# Nanobody mutants against a lipoyl-binding domain-containing protein

The target is a lipoyl-binding domain-containing protein from Mesangiospermae.

Target sequence: MGTSLIPSSSKLSRNPNSFPPLHRNKPLIQAKIREIFMPALSSTMTEGKIVSWVKSEGDKLSKGESVVVVESDKADMDVETFYDDYLAAIMVDEGGVAAVGSAIAFLAETEEIS

Starting nanobody, numbered sequentially: QVQLVESGGGLVRTGGSLRLSCAASGSNSRYFLMKWYRQAPGLQREWIATIFPNGNTRYASSVEGRFTGSRENEETVYLYLNNLEPEDTAVYYCEVIDLMTAEDYWGQGTQVTVSS

In silico complex, binder last:
């Protein structure tokens, strides 16, 4: 849990309609924020380039959908989401470069309750 | 440390309109996810809208078409309440999530009262 280099996914909150405190202090519920990281698409890759974002901020994502296309050393490759989330923010615009393992986008849980 | 200031509440008649605002200050973050909620007496807090950093907005079905969210800048969002009904009477809250830190902040709320 204390890994500061790679923020962990949401871990304790199973209740998306949980009761955030009315207090100004941080809530007990960990924020349901996940990241997309620049993947290592080859053993020698140290950074990657964003070719295109397939989704826009605010778009709902389904597990397995492509979110962004990145340049590998051989070909452009789709990066897929593992979760049903919103694409909350894009950190690296198209044409931008990011180190392997750095965050390139934030994901947020939907407000829908099952 | 982020400070939130909500404003714009008040008393209006049925069919009236209000503009609520939420301003977050005290951080250099560019990645605020900002949400509106409301809580009527005796009911649970209800999500209303989410305003994303690029200004795109999603709405709860109960208010879609009547309420409009917009982002003025990285720190300030509005919620336009149109065609207000007595059932819209509630305290309206802004939640700000700093996506960089996963920190979650809440304002003290602003009262909206809709009279018949």
């Amino acid at each position: 849990m204390g890994t500061s280099l790679i923020p962990s996914s949401s871990k304790l909150s199973r209740n998306p309609n949980s009761f955030p405190p009315l207090h100004r202090n941080k809530p007990l519920i960990q924020a349901k924020i996940r990241e997309i990281f620049m993947p290592a698409l080859s053993s020698t890759m140290t950074e990657g380039k964003i070719v295109s974002w397939v989704k826009s901020e605010g778009d709902k994502l389904s597990k397995g959908e492509s979110v962004v296309v990145v340049e590998s050393d051989k070909a452009d490759m789709d990066v897929e989401t593992f979760y049903d989330d919103y694409l909350a923010a894009i950190m690296v615009d198209e044409g931008g470069v990011a180190a392997v393992g750095s965050a390139i986008a934030f994901l947020a849980e939907t407000e829908e309750i099952s | 440390q982020v400070q939130l200031v909500e404003s714009g509440g008040g008393l209006v008649r049925t069919g009236g309109s209000l503009r609520l605002s939420c301003a977050a200050s005290g951080s250099n973050s560019r990645y605020f996810l900002m949400k509106w909620y409301r809580q009527a007496p005796g009911l649970q807090r209800e999500w209303i809208a989410t305003i994303f950093p690029n200004g795109n907005t999603r709405y709860a079905s109960s208010v879609e078409g009547r309420f409009t969210g917009s982002r003025e800048n990285e720190e300030t969002v509005y919620l336009y309440l149109n065609n207000l009904e007595p059932e819209d009477t509630a305290v309206y809250y802004c939640e700000v999530i700093d996506l960089m830190t996963a920190e979650d902040y809440w304002g003290q709320g602003t009262q909206v009262t809709v009279s018949s």

All structures and outcomes here are computer predictions, not laboratory measurements.

## 1. What do p.Asn54Arg and p.Arg58Asn do in CDR2?

Predicted affinity rises over the starting design. Like the asparagine, Arg54 makes a backbone hydrogen bond to target Glu57, but it also forms salt bridges with Glu57 and Asp93 and hydrogen-bonds to the backbone of Ile90. A long, positive side chain plausibly suits these acidic loops. Binder Asn58 gives up contact with target Tyr86 but keeps the backbone bond to target Gly58. Neither change is tested alone, and both enter the template, the best design so far, on which the next mutant is built.

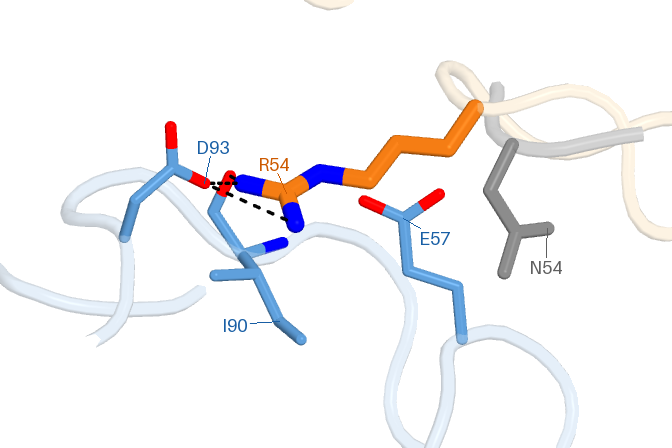
The p.Asn54Arg site, with the old side chain gray, the new one orange, and target Glu57, Ile90 and Asp93 blue. Only one of the repeated predictions is pictured each time, with dashes for its possible hydrogen bonds; the discussion ignores those that don't recur across predictions.

## 2. How does the template take p.Leu33Lys with p.Phe52Tyr?

The mutant ranks far worse, and it cannot be placed reliably on the target. In the template, CDR1 Leu33 grazes target Ala88, while CDR2 Phe52 rests against Glu57, Gly58 and Ala88. Bringing a charge or a hydroxyl near this small nonpolar spot may be costly, but this pair cannot show which.

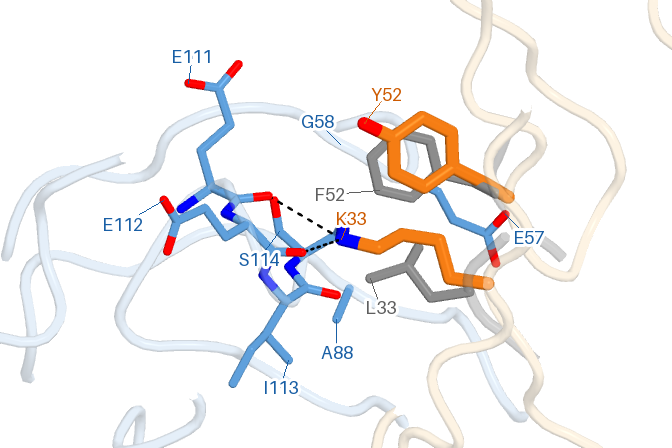
Changes p.Leu33Lys and p.Phe52Tyr, with target residues including Glu57, Gly58 and Ala88.

## 3. What follows from p.Arg54Asn and p.Asn58Ile?

Predicted affinity falls. Back as asparagine, binder position 54 still holds target Glu57 through the backbone but loses its salt bridges and its reach to Ile90. Ile58 meets target Tyr86, yet its hydrocarbon side chain cannot hydrogen-bond to Gly58. These polar losses probably outweigh new CDR3 contacts with target Ala31 and Ile33, and the template stays.

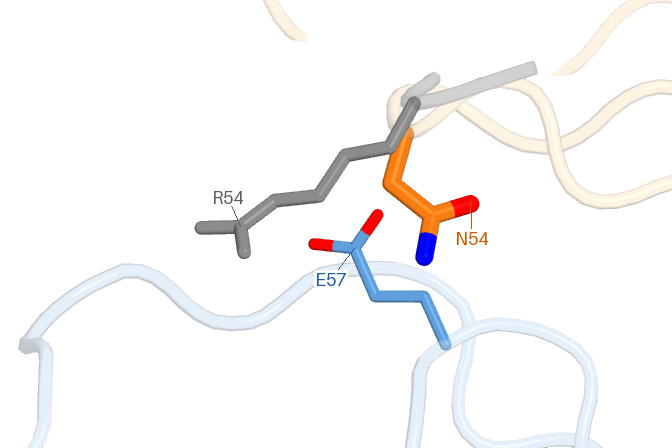
Change p.Arg54Asn beside target Glu57, with the previous binder overlaid on the new pose.

## 4. What comes of p.Leu33Met and p.Leu99Trp?

The ranking is about level, so neither is kept. Binder Met33 only brushes target Ala88 and Glu112. In CDR3, Trp99 retains leucine's contacts with target Ile33, Ala88 and Phe106 and adds Ala89, so this hydrophobic strand surface seems to have room for a large ring. The binder moves, gaining some polar links and losing others, including the salt bridge from its Arg54 to target Glu57.

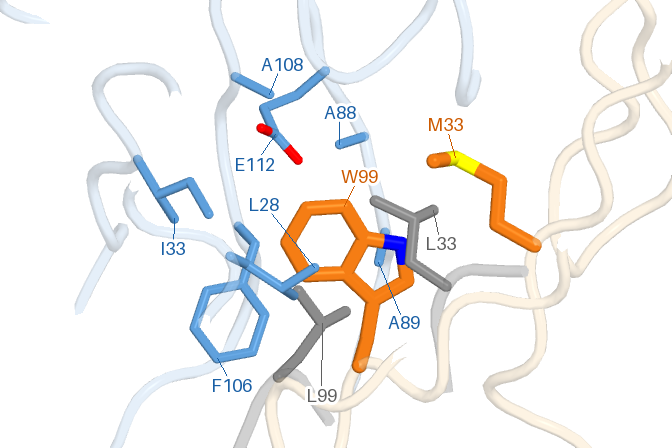
Changes p.Leu33Met and p.Leu99Trp near target Ile33, Ala88, Ala89, Phe106 and Glu112.

## 5. Where do p.Phe52Tyr and p.Ala102Val leave the design?

Predicted affinity is essentially unchanged, and the template stands. Tyr52 lies against target Glu57, Gly58 and Ala88 just as phenylalanine does, and CDR3 Val102 firms up a faint contact with target Ile33. Since tyrosine is tolerated here, the binder's Lys33 becomes the likelier cause of the decline in mutant 2.

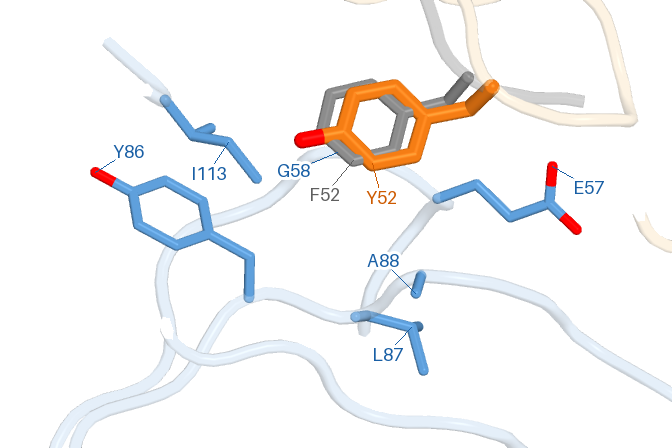
Change p.Phe52Tyr, with target residues including Glu57, Gly58 and Ala88.

## 6. How do p.Phe52Ile and p.Pro53Ser fare?

This pair is computed to be strongly unfavorable, with no trustworthy model of the complex. The template's Phe52 covers target Glu57, Gly58 and Ala88, and its Pro53 leans on Glu57. Branched isoleucine lacks the flat face of a ring, and serine lacks proline's rigidity, so either could unsettle CDR2.

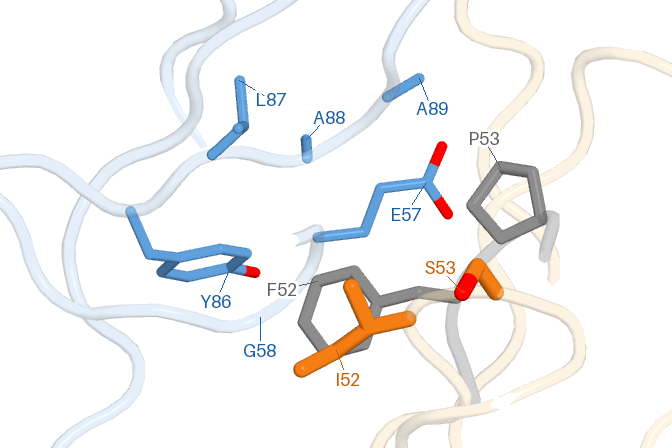
Changes p.Phe52Ile and p.Pro53Ser, overlaid on the template's pose near target Glu57, Gly58 and Ala88.

## 7. What is the effect of p.Tyr31Arg with p.Tyr105Asp?

The mutant ranks worse. CDR1 Tyr31 lies on target Met91 and Phe106, whereas arginine reaches only Met91. CDR3 position 105 has no lasting contact before or after. As the binder resettles, its Arg30 pairs with target Asp93, but its Thr50 loses a hydrogen bond to Glu111. The contacts do not settle which change is responsible.

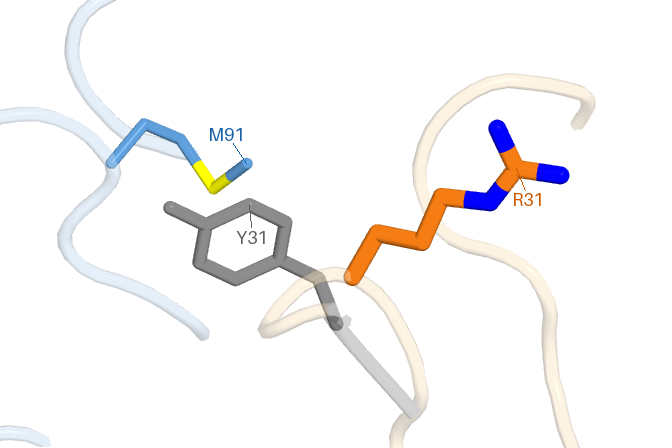
Change p.Tyr31Arg beside target Met91, with the previous binder overlaid on the new pose.

## 8. What happens when p.Tyr31Arg comes with p.Asp104Val?

Predicted affinity holds about steady, leaving the template in place. Arg31 now makes no persistent contact. CDR3 Val104, however, meets target Ile29, Gln30 and Ala31, which the aspartate does not engage. Binder positions 104 and 102 also form backbone-to-backbone hydrogen bonds with that loop. These gains may offset the missing tyrosine.

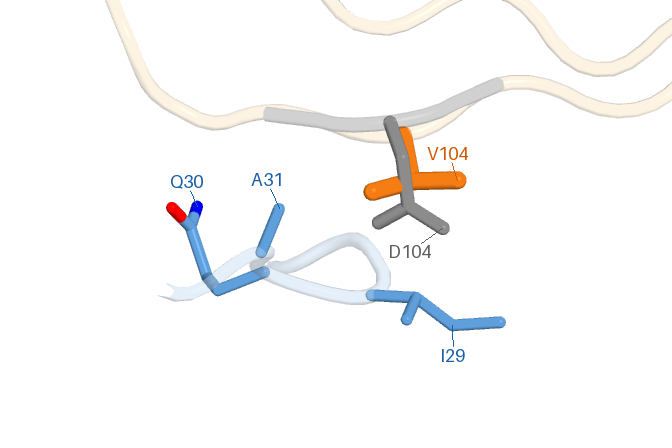
Change p.Asp104Val near target Ile29, Gln30 and Ala31, with the previous binder overlaid on the new pose.

## 9. What do p.Leu99Ile and p.Ala102Ile do in CDR3?

They are computed to be unfavorable. Ile99 keeps target Ala88 and Phe106 but loses Ile33, which both leucine and tryptophan reach, perhaps because isoleucine branches close to the backbone. Ile102 trades light contacts with target Lys11 and Ile33 for one with Pro27. Binder Tyr31 also slips off target Phe106, and the template is retained.

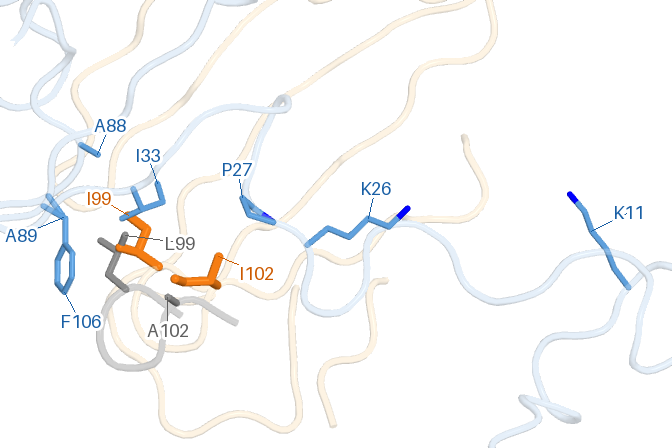
Changes p.Leu99Ile and p.Ala102Ile, with target Pro27, Ile33, Ala88 and Phe106.

## 10. How does CDR2 respond to p.Phe52Leu and p.Asn58Ser?

Predicted affinity falls sharply. Leu52 still touches target Glu57 and Ala88 but leaves Gly58 uncovered. The shorter Ser58 drops the hydrogen bond to that same glycine and only skims Glu112. Binder Arg54 also loses its backbone bond to target Glu57 and its packing against Ile90, suggesting that the whole loop depends on being seated over Gly58.

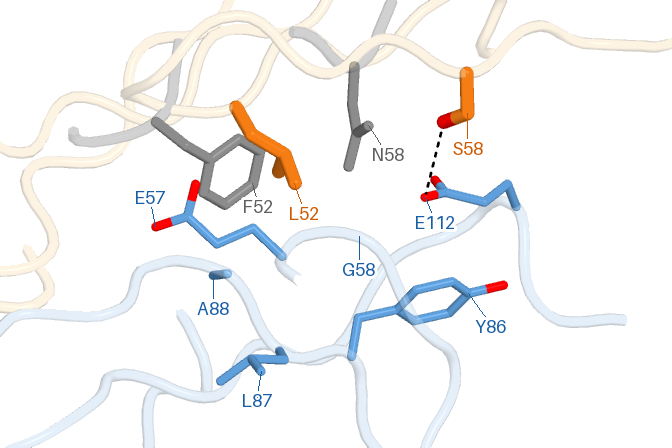
Changes p.Phe52Leu and p.Asn58Ser near target Glu57, Gly58, Ala88 and Glu112.

## 11. What results from p.Phe52Asn and p.Glu103Gln?

The design ranks much worse, and its placement on the target is uncertain. CDR3 Glu103 has no stable contact in the template, so suspicion falls on binder position 52. A small polar amide is probably a poor substitute for the ring that covers target Gly58 and Ala88.

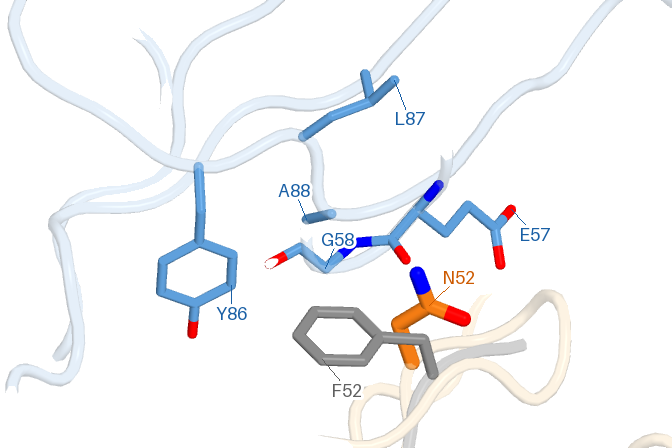
Change p.Phe52Asn, overlaid on the template's pose near target Glu57, Gly58 and Ala88.

## 12. How does a mutant with p.Pro53Phe and p.Met100Ile compare?

It ranks far worse than the template. Binder Phe53 contacts target Ala89 in place of proline's partner Glu57, while CDR3 Ile100 keeps methionine's contact with target Phe106. CDR3 even gains contacts with target Ile33. The contacts hardly explain so large a drop, though losing proline may alter the shape of CDR2.

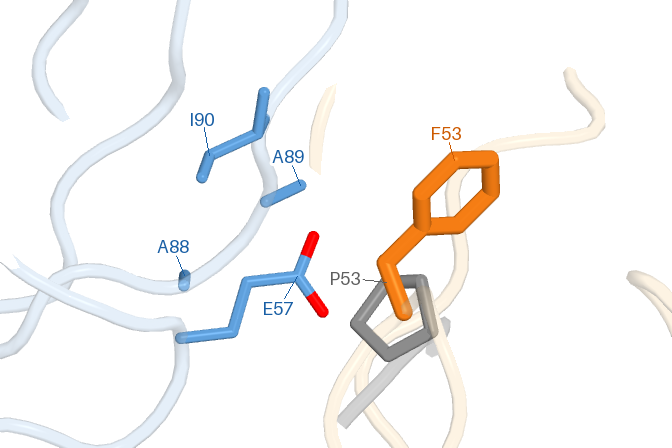
Change p.Pro53Phe among target Glu57, Ala88, Ala89 and Ile90.

## 13. What do p.Tyr31Leu and p.Lys35Ser do in CDR1?

Together they are computed to be roughly neutral and are not adopted. Leu31 preserves tyrosine's contacts with target Met91 and Phe106 and adds Ala89, so an aliphatic side chain appears to serve. Ser35 cannot replace lysine's salt bridge to target Glu111, and binder Thr50 lets go of that glutamate too. New CDR3 contacts with target Ala31 and Ile33 may compensate.

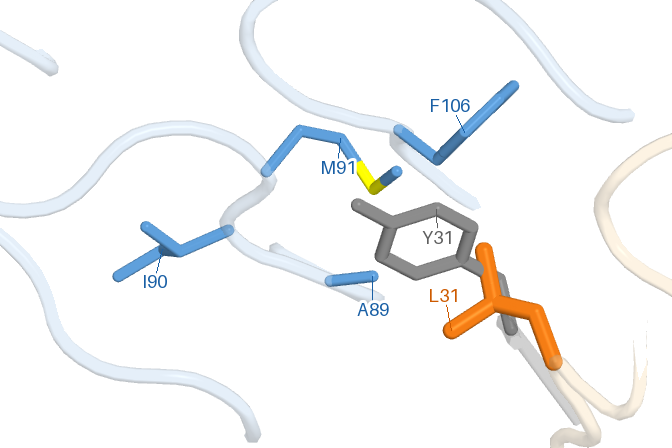
Change p.Tyr31Leu beside target Ala89, Ile90, Met91 and Phe106.

## 14. What is the outcome of p.Met100Val with p.Asp104Ser?

The mutant ranks better and becomes the template. In CDR3, the compact Val100 maintains methionine's contact with target Phe106. Ser104 lightly touches target Lys26 and Ile29, where aspartate has no regular partner.

The binder also sits differently. Its Lys35 and Thr50 leave the Glu111 side chain to hydrogen-bond with the target backbone at Glu112 and Ile113, respectively, and framework Trp47 bonds to the Ile113 backbone too. The gain may come from this new seating, and neither change can be credited alone.

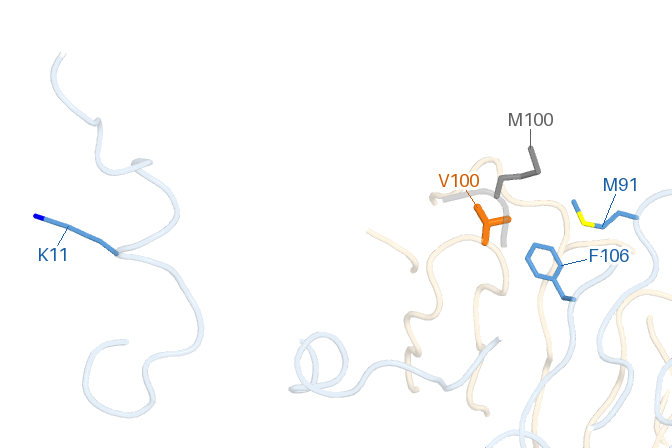
Change p.Met100Val near target Lys11, Met91 and Phe106.

## 15. How do p.Phe52Leu and p.Leu99Phe affect this template?

Predicted affinity falls steeply. Phe99 keeps leucine's contacts with target Ile33, Ala88 and Phe106 and adds Ala89, much as the tolerated tryptophan does. Leu52, though, loses target Gly58 and Ile113, and binder Lys35 and Trp47 also lose their holds on Ile113. As in mutant 10, the missing ring at position 52 is the likely cause.

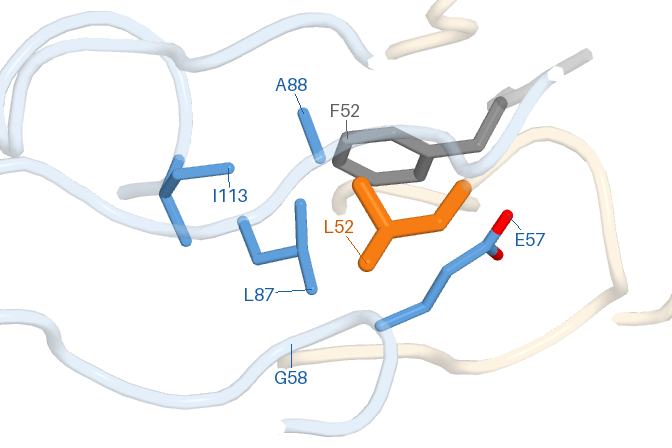
Change p.Phe52Leu, with target Glu57, Gly58, Leu87, Ala88 and Ile113.

## 16. What do p.Ile97Thr and p.Leu99Ile bring to CDR3?

They are computed to be highly unfavorable. The smaller, more polar Thr97 loses isoleucine's contact with target Ala31. Ile99 picks up Ala89 but again misses target Ile33, and binder Tyr31 again parts from target Phe106. Binder Trp47 also loses its bond to the Ile113 backbone. Thinner hydrophobic coverage plausibly explains the drop, and the template stays.

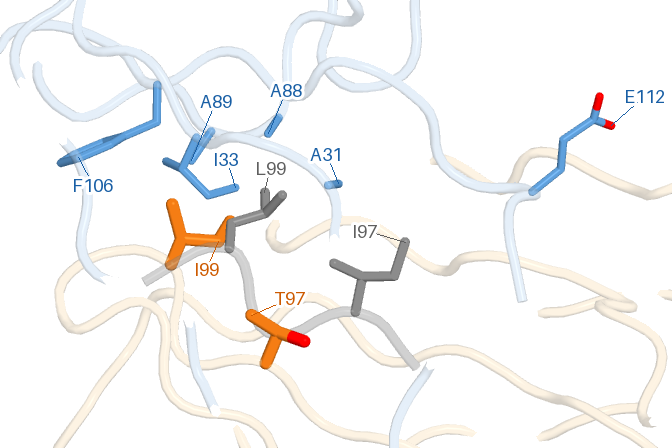
Changes p.Ile97Thr and p.Leu99Ile near target Ala31, Ile33, Ala88, Ala89 and Phe106.

## Which design comes out best?

Mutant 14 does, carrying p.Asn54Arg, p.Arg58Asn, p.Met100Val and p.Asp104Ser. It ranks far better than the starting nanobody, and its interface is modelled with confidence.

Final sequence: QVQLVESGGGLVRTGGSLRLSCAASGSNSRYFLMKWYRQAPGLQREWIATIFPRGNTNYASSVEGRFTGSRENEETVYLYLNNLEPEDTAVYYCEVIDLVTAESYWGQGTQVTVSS

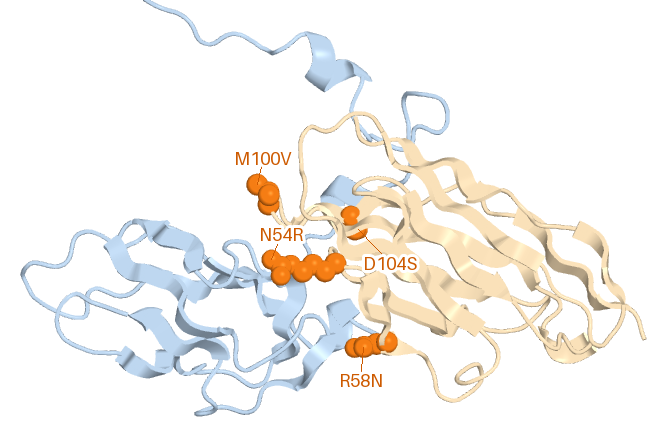
The final complex, with the target pale blue, the binder pale orange, and side chains that differ from the start as orange spheres.

## What does this target want from a binder?

In CDR2, the predictions favor an aromatic ring at position 52, phenylalanine or tyrosine, over target Gly58 and Ala88. They also favor Pro53 beside it, Arg54 bridging target Glu57 and Asp93, and Asn58 bonding to the backbone of target Gly58.

The target's hydrophobic surface around Ile33, Ala88, Met91 and Phe106 is best met by nonpolar residues: tyrosine or leucine at binder position 31, leucine or a large ring at 99, and valine at 100. Nearby, binder Ile97 covers target Ala31, and uncharged residues at 104 can approach target Ile29. Binder Lys35, Trp47 and Thr50 hold the target backbone at Glu112 and Ile113.

The predictions argue against nonaromatic residues at binder position 52, replacing Pro53, lysine at 33 and isoleucine at 99. Because every mutant pairs its changes, each of these preferences remains an inference.